A nanobody series against an NlpC/P60 domain from Frankia

The surface that this nanobody covered on its target, an NlpC/P60 domain-containing protein from Frankia, was centred on a short, alanine-rich helix. On one side lay strands bearing isoleucine and valine, and on the other a loop with aromatic and acidic side chains. All the structures were models, and every effect on binding described here was computed, not measured.

The target sequence: MRKFREPDYGENGFDCSGLTRAAYAAAGITIPRVAQDQFDAGPRLSPGTPLEIGDLVFYGTSEFDITHVGIYIGSGNMVNAPRRGAPVRTETYVRSSYRGATRPAA

The starting nanobody: EVQLVESGGGLVQPGGSLTLSCAASGFTLSSYVMAWYRQAPGKKRELVAYIHISGNTAYMKSVKGRFTISRDNAKNSVYLQMNSLRAEDTAVYYCAAGRYFFVWSYWGQGTLVTVSS

Co-folded model of the target and the binder:
């Protein structure tokens, strides 16, 4: 059974795209369940577009192999569930595997 | 200035009830996801309940059926009705607000709930 805690220190029971989907659902916005499908659903931000709080940030080996997603929280950081069973945490969004961002709307 | 102010905490016997209130000022609560967190002595802060912008609610397992989160947009306030209180519910309770669940922009100062004989 899932257990909710302060994001920096303990929530588990989410995988990466499950967390982003839950975050958006609470705001009244439905996004797909799987990270690749979230990326493909867009809308994609053009390269160089400044990130805004709530933007989804994506990682993978290519645009066709998205393996992780987080949600941007400002100041260069995202909140993410690294994998099911690992705690939800805040960390830098900057990674070499970064593939871009989307800004879903209702 | 933006503020969230919790009230309603206190000492209560096991099996008793309390209603916590969280009043928002400086922003319109109706466009935010609202949550209650709690922190017991020596423990990490944990989510208790949250309410979607739509009004749908979610609860941690140990409080489901005993606690009810609600929102009154006209009073710019969110509430936590706590029934059938147990000693393990003893904690400082915090109100939080954000545009997305887990993305909290504002926190209250906390209100202490003590459940003790």

Residues are numbered sequentially along each chain, not by an antibody scheme. In the starting model, the binder's V33 in CDR1 and H52 and I53 in CDR2 gathered around target A26 and A27 at the end of the helix. CDR3 spread Y100, F101, F102 and V103 over the helix and its flanks. Each round made an edit to the reference, meaning the highest-ranked design up to that point.

In round 1, H52->F in CDR2 ranked lower than the starting design. The histidine had rested against target A26, whereas the phenylalanine variant could not be placed with confidence. Phenylalanine is larger and lacks the ring nitrogens, so size or polarity may have mattered here.

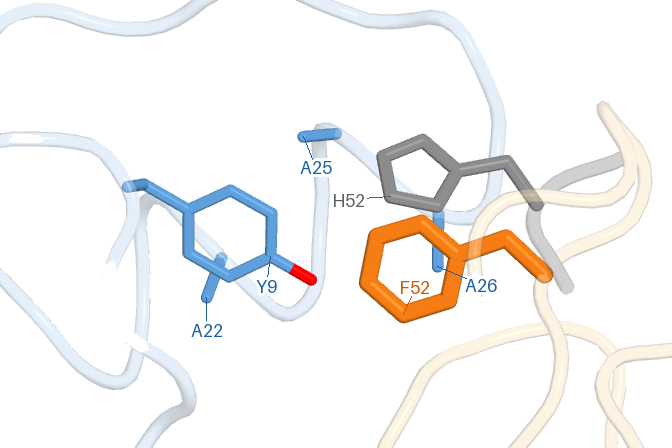
The H52->F edit near target Y9, A22, A25 and A26, with the old side chain gray, the new one orange and target residues blue. Throughout, dashed lines are the polar contacts of just the one model drawn; the text counts only contacts that most of the models share.

Round 2 tried V103->I in CDR3, and the predicted effect was negative. Valine had packed against I71 and I73 on a target strand, and no reliable pose emerged with isoleucine. Since both are branched and hydrophobic, the simplest inference was that the site had little room for another carbon.

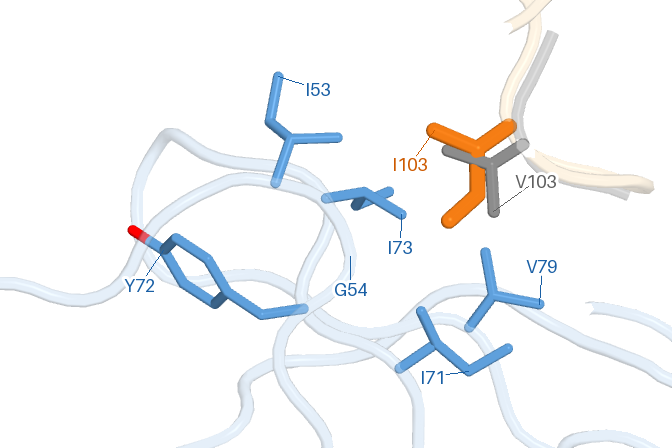
The V103->I edit with target I53, G54, I71, Y72, I73 and V79.

The CDR3 edit Y100->H, in round 3, was predicted to be deleterious. Tyrosine had reached from target A23, Y24 and A27 on the helix across to G54. The histidine variant's placement was uncertain, but its smaller, more polar ring would probably cover this largely nonpolar patch less well.

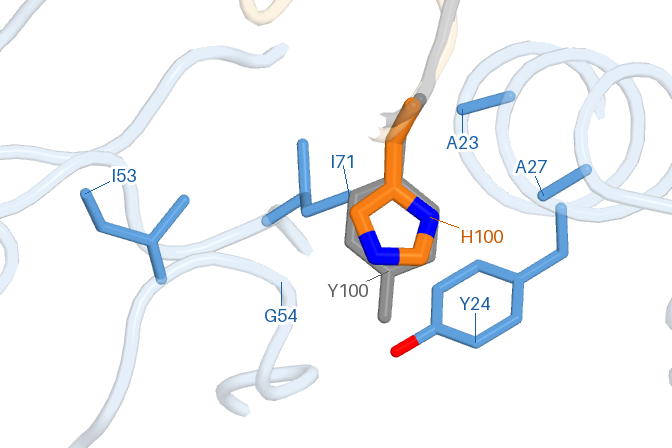
The Y100->H variant laid onto the reference pose, with target A23, Y24, A27, I53, G54 and I71.

With F101->I in round 4, the nanobody was predicted to bind more weakly. The phenylalanine, also in CDR3, had lain over target A22 and A23, and its replacement left the complex poorly defined. Hydrophobicity alone seemed insufficient there, perhaps because isoleucine carries its bulk closer to the backbone.

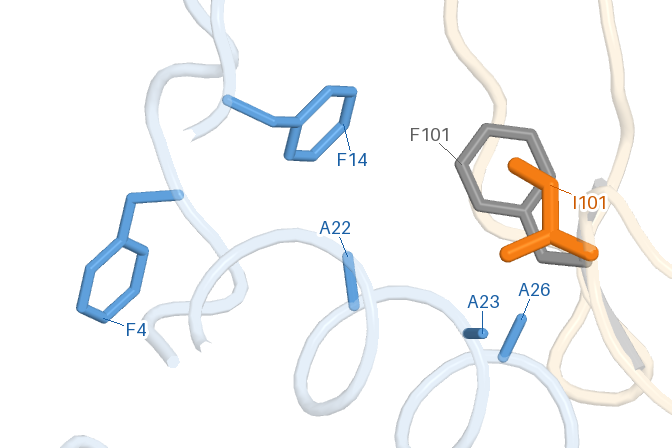
The F101->I edit beside target F4, F14, A22, A23 and A26.

Round 5 introduced L29->F in CDR1, which ranked higher and became the reference. Neither leucine nor phenylalanine made persistent contact with the target, although the pose shifted. The contacts therefore did not explain the gain. This position commonly points into the nanobody and supports CDR1, so an indirect effect on loop shape was plausible.

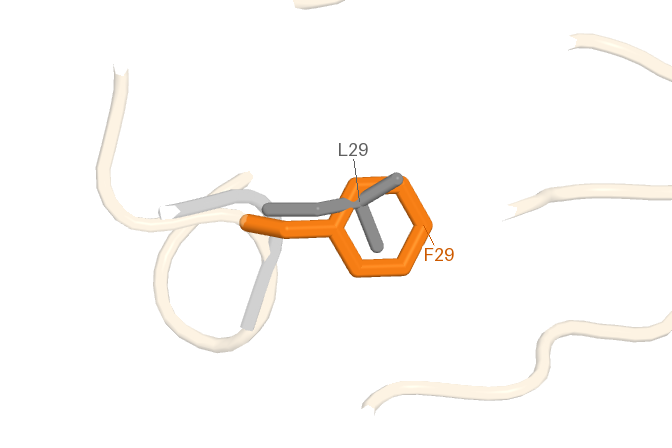
The L29->F edit, with no target residue near enough to be drawn.

In round 6, I53->P in CDR2 was predicted to be strongly damaging. The binder's I53 had formed a backbone-to-backbone hydrogen bond with target A26 and packed against A27. The proline variant gave no dependable pose. Proline has no amide hydrogen and restricts the backbone, and either property could have upset this pairing with the end of the helix.

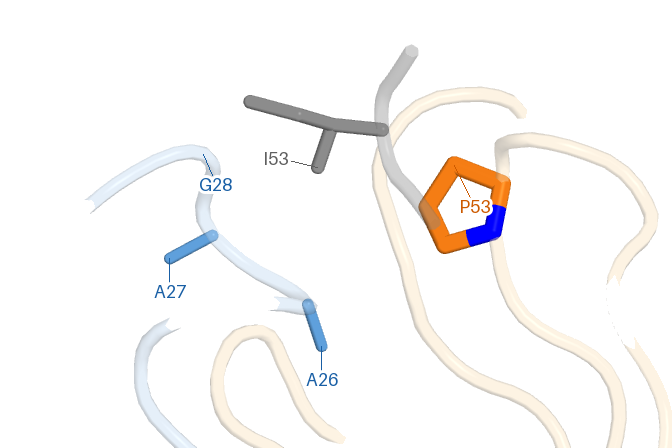
The binder's I53->P edit opposite target A26, A27 and G28.

R99->I in CDR3, the edit of round 7, ranked far lower. Arginine had only grazed target A27, and the isoleucine variant was not convincingly placed. So marginal a contact did not account for so large a loss. The arginine may instead have helped shape the loop that presented the next few residues.

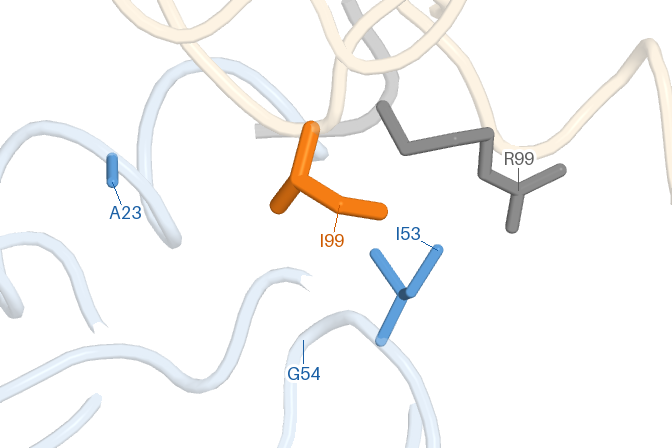
The R99->I edit with target A23, I53 and G54.

Round 8 made Y50->F in CDR2, with a strongly negative predicted effect. Tyrosine had just brushed target A26, and without its hydroxyl the binding mode became uncertain. That suggested a role for the hydroxyl, though no hydrogen bond to the target was seen that would explain it.

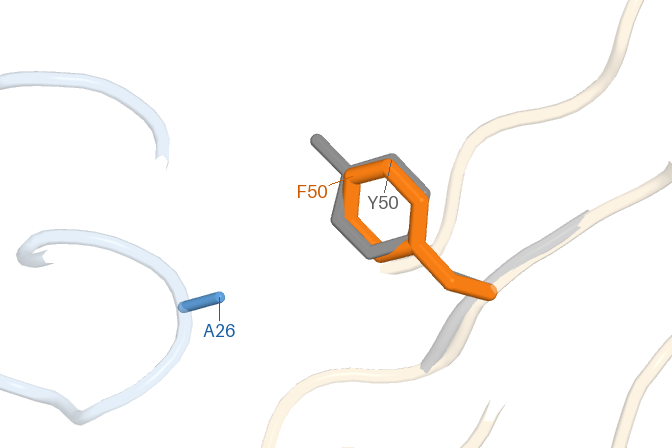
The Y50->F variant superimposed on the reference pose, next to target A26.

The variant from round 9, carrying I53->D, was predicted to bind much more weakly. The isoleucine's backbone bond to target A26 and its packing on A27 gave way to an unresolved pose. Unlike proline, aspartate keeps its amide hydrogen, so the two results together suggested that the nonpolar side chain mattered as well. A negative charge is also generally a poor partner for the C-terminal end of a helix, where the carbonyl oxygens point outward.

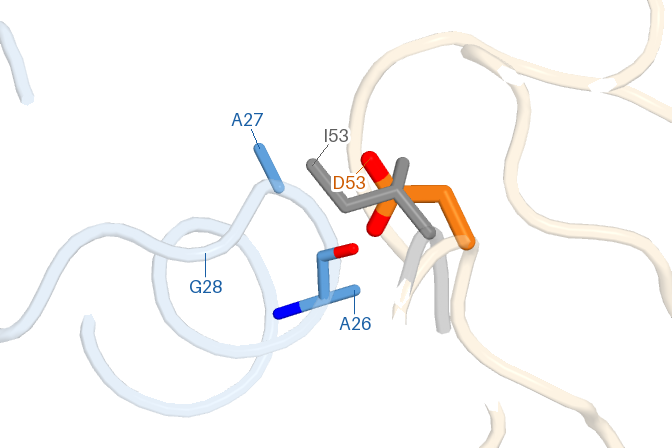
The binder's I53->D edit facing target A26, A27 and G28.

In round 10, Y100->S was predicted to be highly deleterious. Serine is much too short to span target A23, Y24, A27 and G54 as the tyrosine had, and the variant found no well-defined position. As with histidine, the likely cost was lost coverage of the patch between helix and strand.

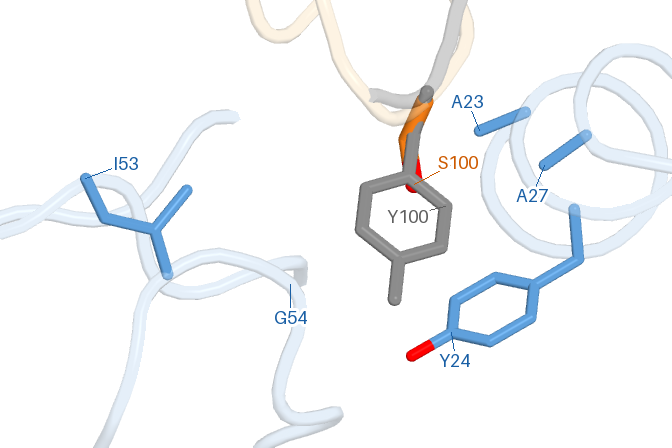
The Y100->S variant overlaid on the reference pose, with target A23, Y24, A27, I53 and G54.

Round 11 brought F101->A, which was predicted to be beneficial and joined F29 in the reference. Phenylalanine had by then been packing on target F14, A22 and A23, with a backbone hydrogen bond to A23. Alanine gave up the packing but kept the bond. The pose shifted, so that the binder's Y50 settled against target A26, while its F102 gained target A23 and lost V88. Removing the ring may have let the neighbouring residues seat better on the helix, whose alanines allow a close approach.

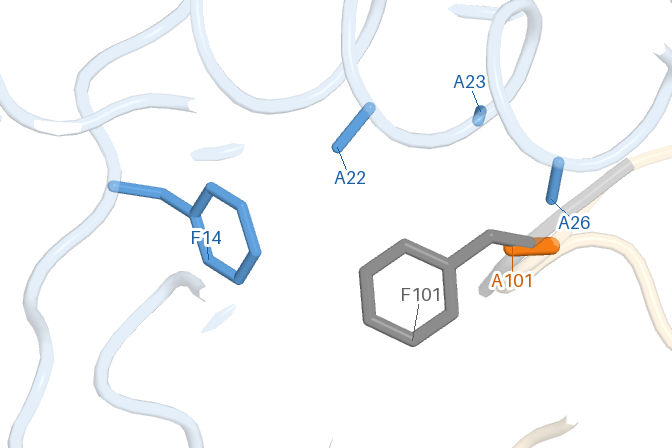
The F101->A edit over target F14, A22, A23 and A26.

A101->I, in round 12, ranked far below this new reference. Alanine had been held to target A23 through its backbone, and with isoleucine no trustworthy pose was found, just as in round 4. Size alone was an unlikely cause, since the larger phenylalanine had also outranked isoleucine. Branching at the beta carbon could have crowded the main chain where it met the helix.

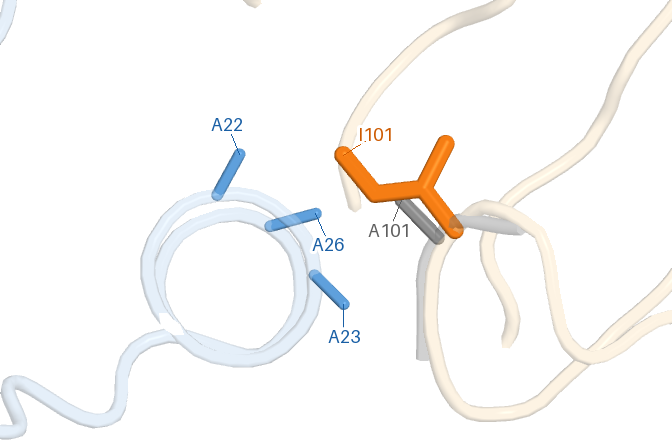
The A101->I edit next to target A22, A23 and A26.

For Y100->R in round 13, the predicted effect was large and negative. The tyrosine had still been covering target A23, Y24, A27 and G54, while the arginine variant could not be positioned reliably. Arginine has ample reach, but a flexible chain with a charged tip was presumably a poor substitute for an aromatic ring on this surface.

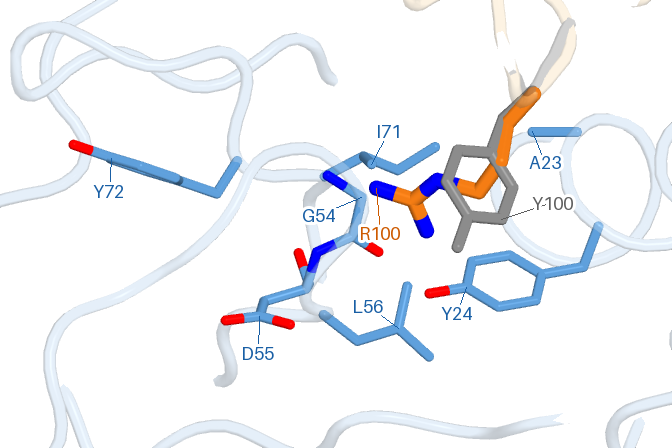
The Y100->R variant laid onto the reference pose, among target A23, Y24, G54, D55, L56, I71 and Y72.

Round 14 tested A101->V, which was predicted to be severely damaging. The nanobody adopted a different pose, in which valine packed on target I73 and the backbone bond from this position to A23 was gone. The new hydrophobic contact thus came with displacement from the helix. Valine is beta-branched like isoleucine, which strengthened the inference that bulk next to the backbone did not fit the reference arrangement.

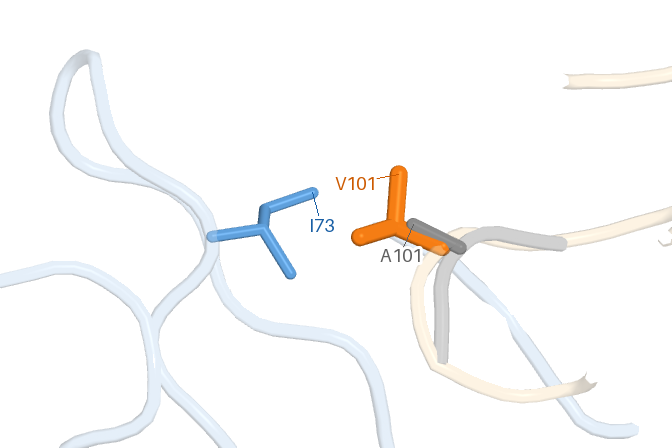
The A101->V edit near target I73, with the previous binder laid onto the new pose.

With F102->D in CDR3, round 15 gave a design predicted to bind far more weakly. Phenylalanine had nestled among target F14, L19, A22 and A23, where the loop met the helix. The aspartate variant had no clear binding mode. A carboxylate there would probably have to shed water without a compensating partner, besides leaving much of the ring's space empty.

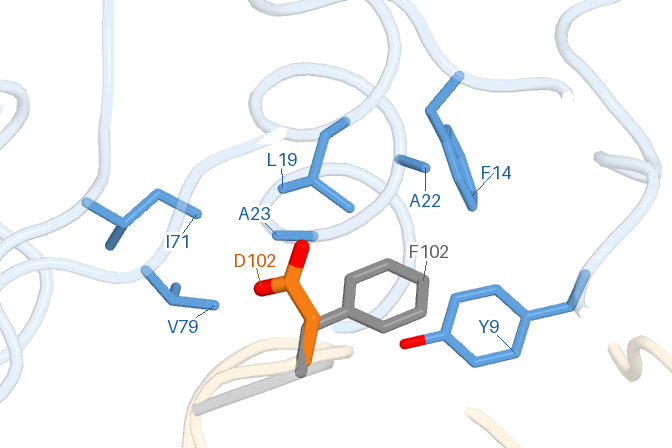
The F102->D variant superimposed on the reference pose, with target Y9, F14, L19, A22, A23, I71 and V79.

In round 16, Y100->W was predicted to be advantageous, and it was carried forward with F29 and A101. Tryptophan retained the tyrosine's contacts with target A23, Y24 and G54, and exchanged A27 for the target's own I53. The broader indole apparently reached a more substantial hydrophobic partner. A preference for a large aromatic face also fitted the losses with histidine, serine and arginine.

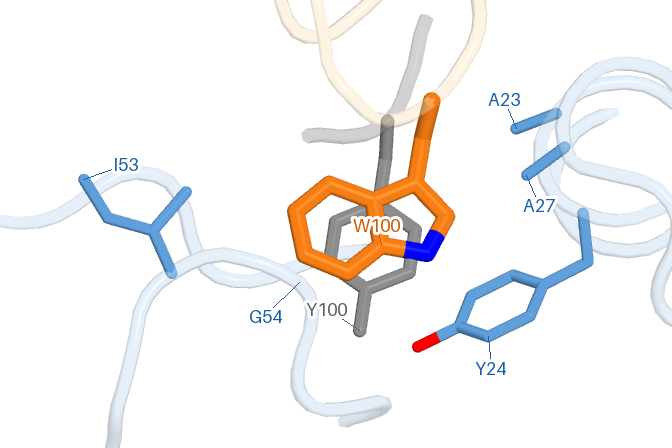
The Y100->W edit against target A23, Y24, A27, I53 and G54.

V33->D in CDR1 ranked much lower in round 17. Valine had leaned on target A26, and the complex with aspartate could not be modelled confidently. The binder's Y50 and H52 surrounded the same alanine, so the edit probably put a charge into a sheltered spot facing a methyl group.

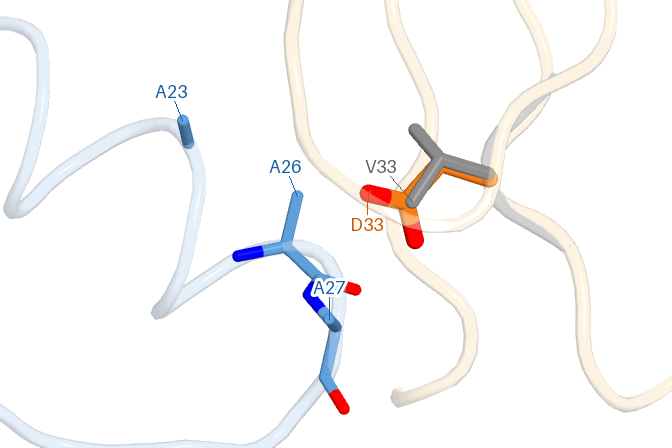
The V33->D variant overlaid on the reference pose, with target A23, A26 and A27.

The edit in round 18 was Y50->K, and it was predicted to be strongly deleterious. In place of the tyrosine's packing on target A26, lysine formed a salt bridge with target E6 and both hydrogen-bonded to and packed against Y9. The binder's L47 and M60 also came to lie on target Y9, and its Y59 made a backbone hydrogen bond with that residue, while its H52 lost target A25. These new contacts with the loop evidently did not compensate, possibly because the hold on the helix had loosened and exposed polar pairs must compete with water. Given the phenylalanine result, position 50 seemed to need both ring and hydroxyl.

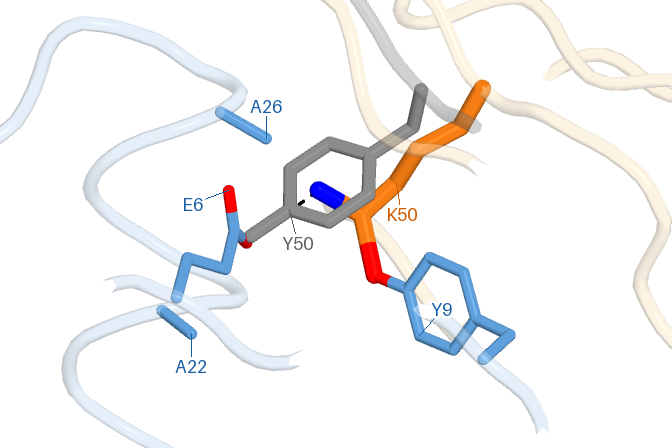
The Y50->K edit with target E6, Y9, A22 and A26.

The best design overall was that of round 16, which combined L29->F, F101->A and Y100->W. It ranked far higher than the start, and its interface was predicted with confidence.

Its sequence: EVQLVESGGGLVQPGGSLTLSCAASGFTFSSYVMAWYRQAPGKKRELVAYIHISGNTAYMKSVKGRFTISRDNAKNSVYLQMNSLRAEDTAVYYCAAGRWAFVWSYWGQGTLVTVSS

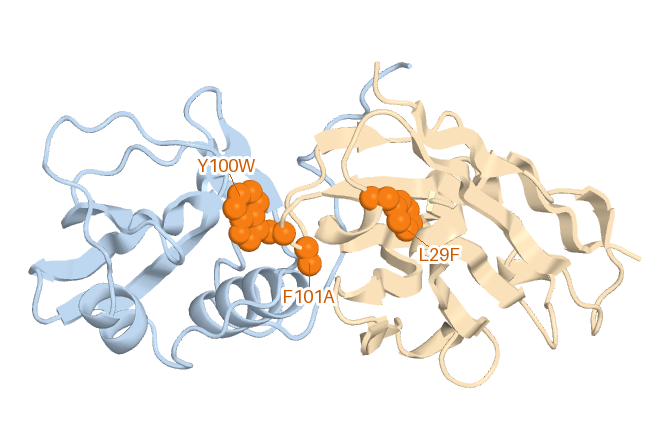
The whole final complex, with the target pale blue, the binder pale orange and the side chains that differ from the start shown as orange spheres.

Taken together, the predictions favored a binder that approached the target's alanine-rich helix closely, with backbone hydrogen bonds from binder I53 to target A26 and from binder A101 to target A23. Around target A26 they preferred the binder's nonpolar V33 and I53, tyrosine at 50 and histidine at 52. In CDR3 they favored a broad aromatic at 100, best of all tryptophan, then a small alanine at 101, phenylalanine at 102 against target F14 and L19, and a compact valine at 103 against target I71 and I73. The binder's F29 and R99 were also preferred, for reasons the contacts left open. In the final model, framework Y37 hydrogen-bonded to target E11 and framework L47 packed against it, but neither was varied.

The changes to avoid, by the same predictions, were aspartate at the binder's nonpolar positions 33, 53 and 102, proline at 53, beta-branched residues at 101, and smaller or charged residues at 100. Even conservative swaps at 50, 52 and 103 ranked lower, and trading contact with the helix for polar contacts on the neighbouring loop was predicted to weaken binding considerably.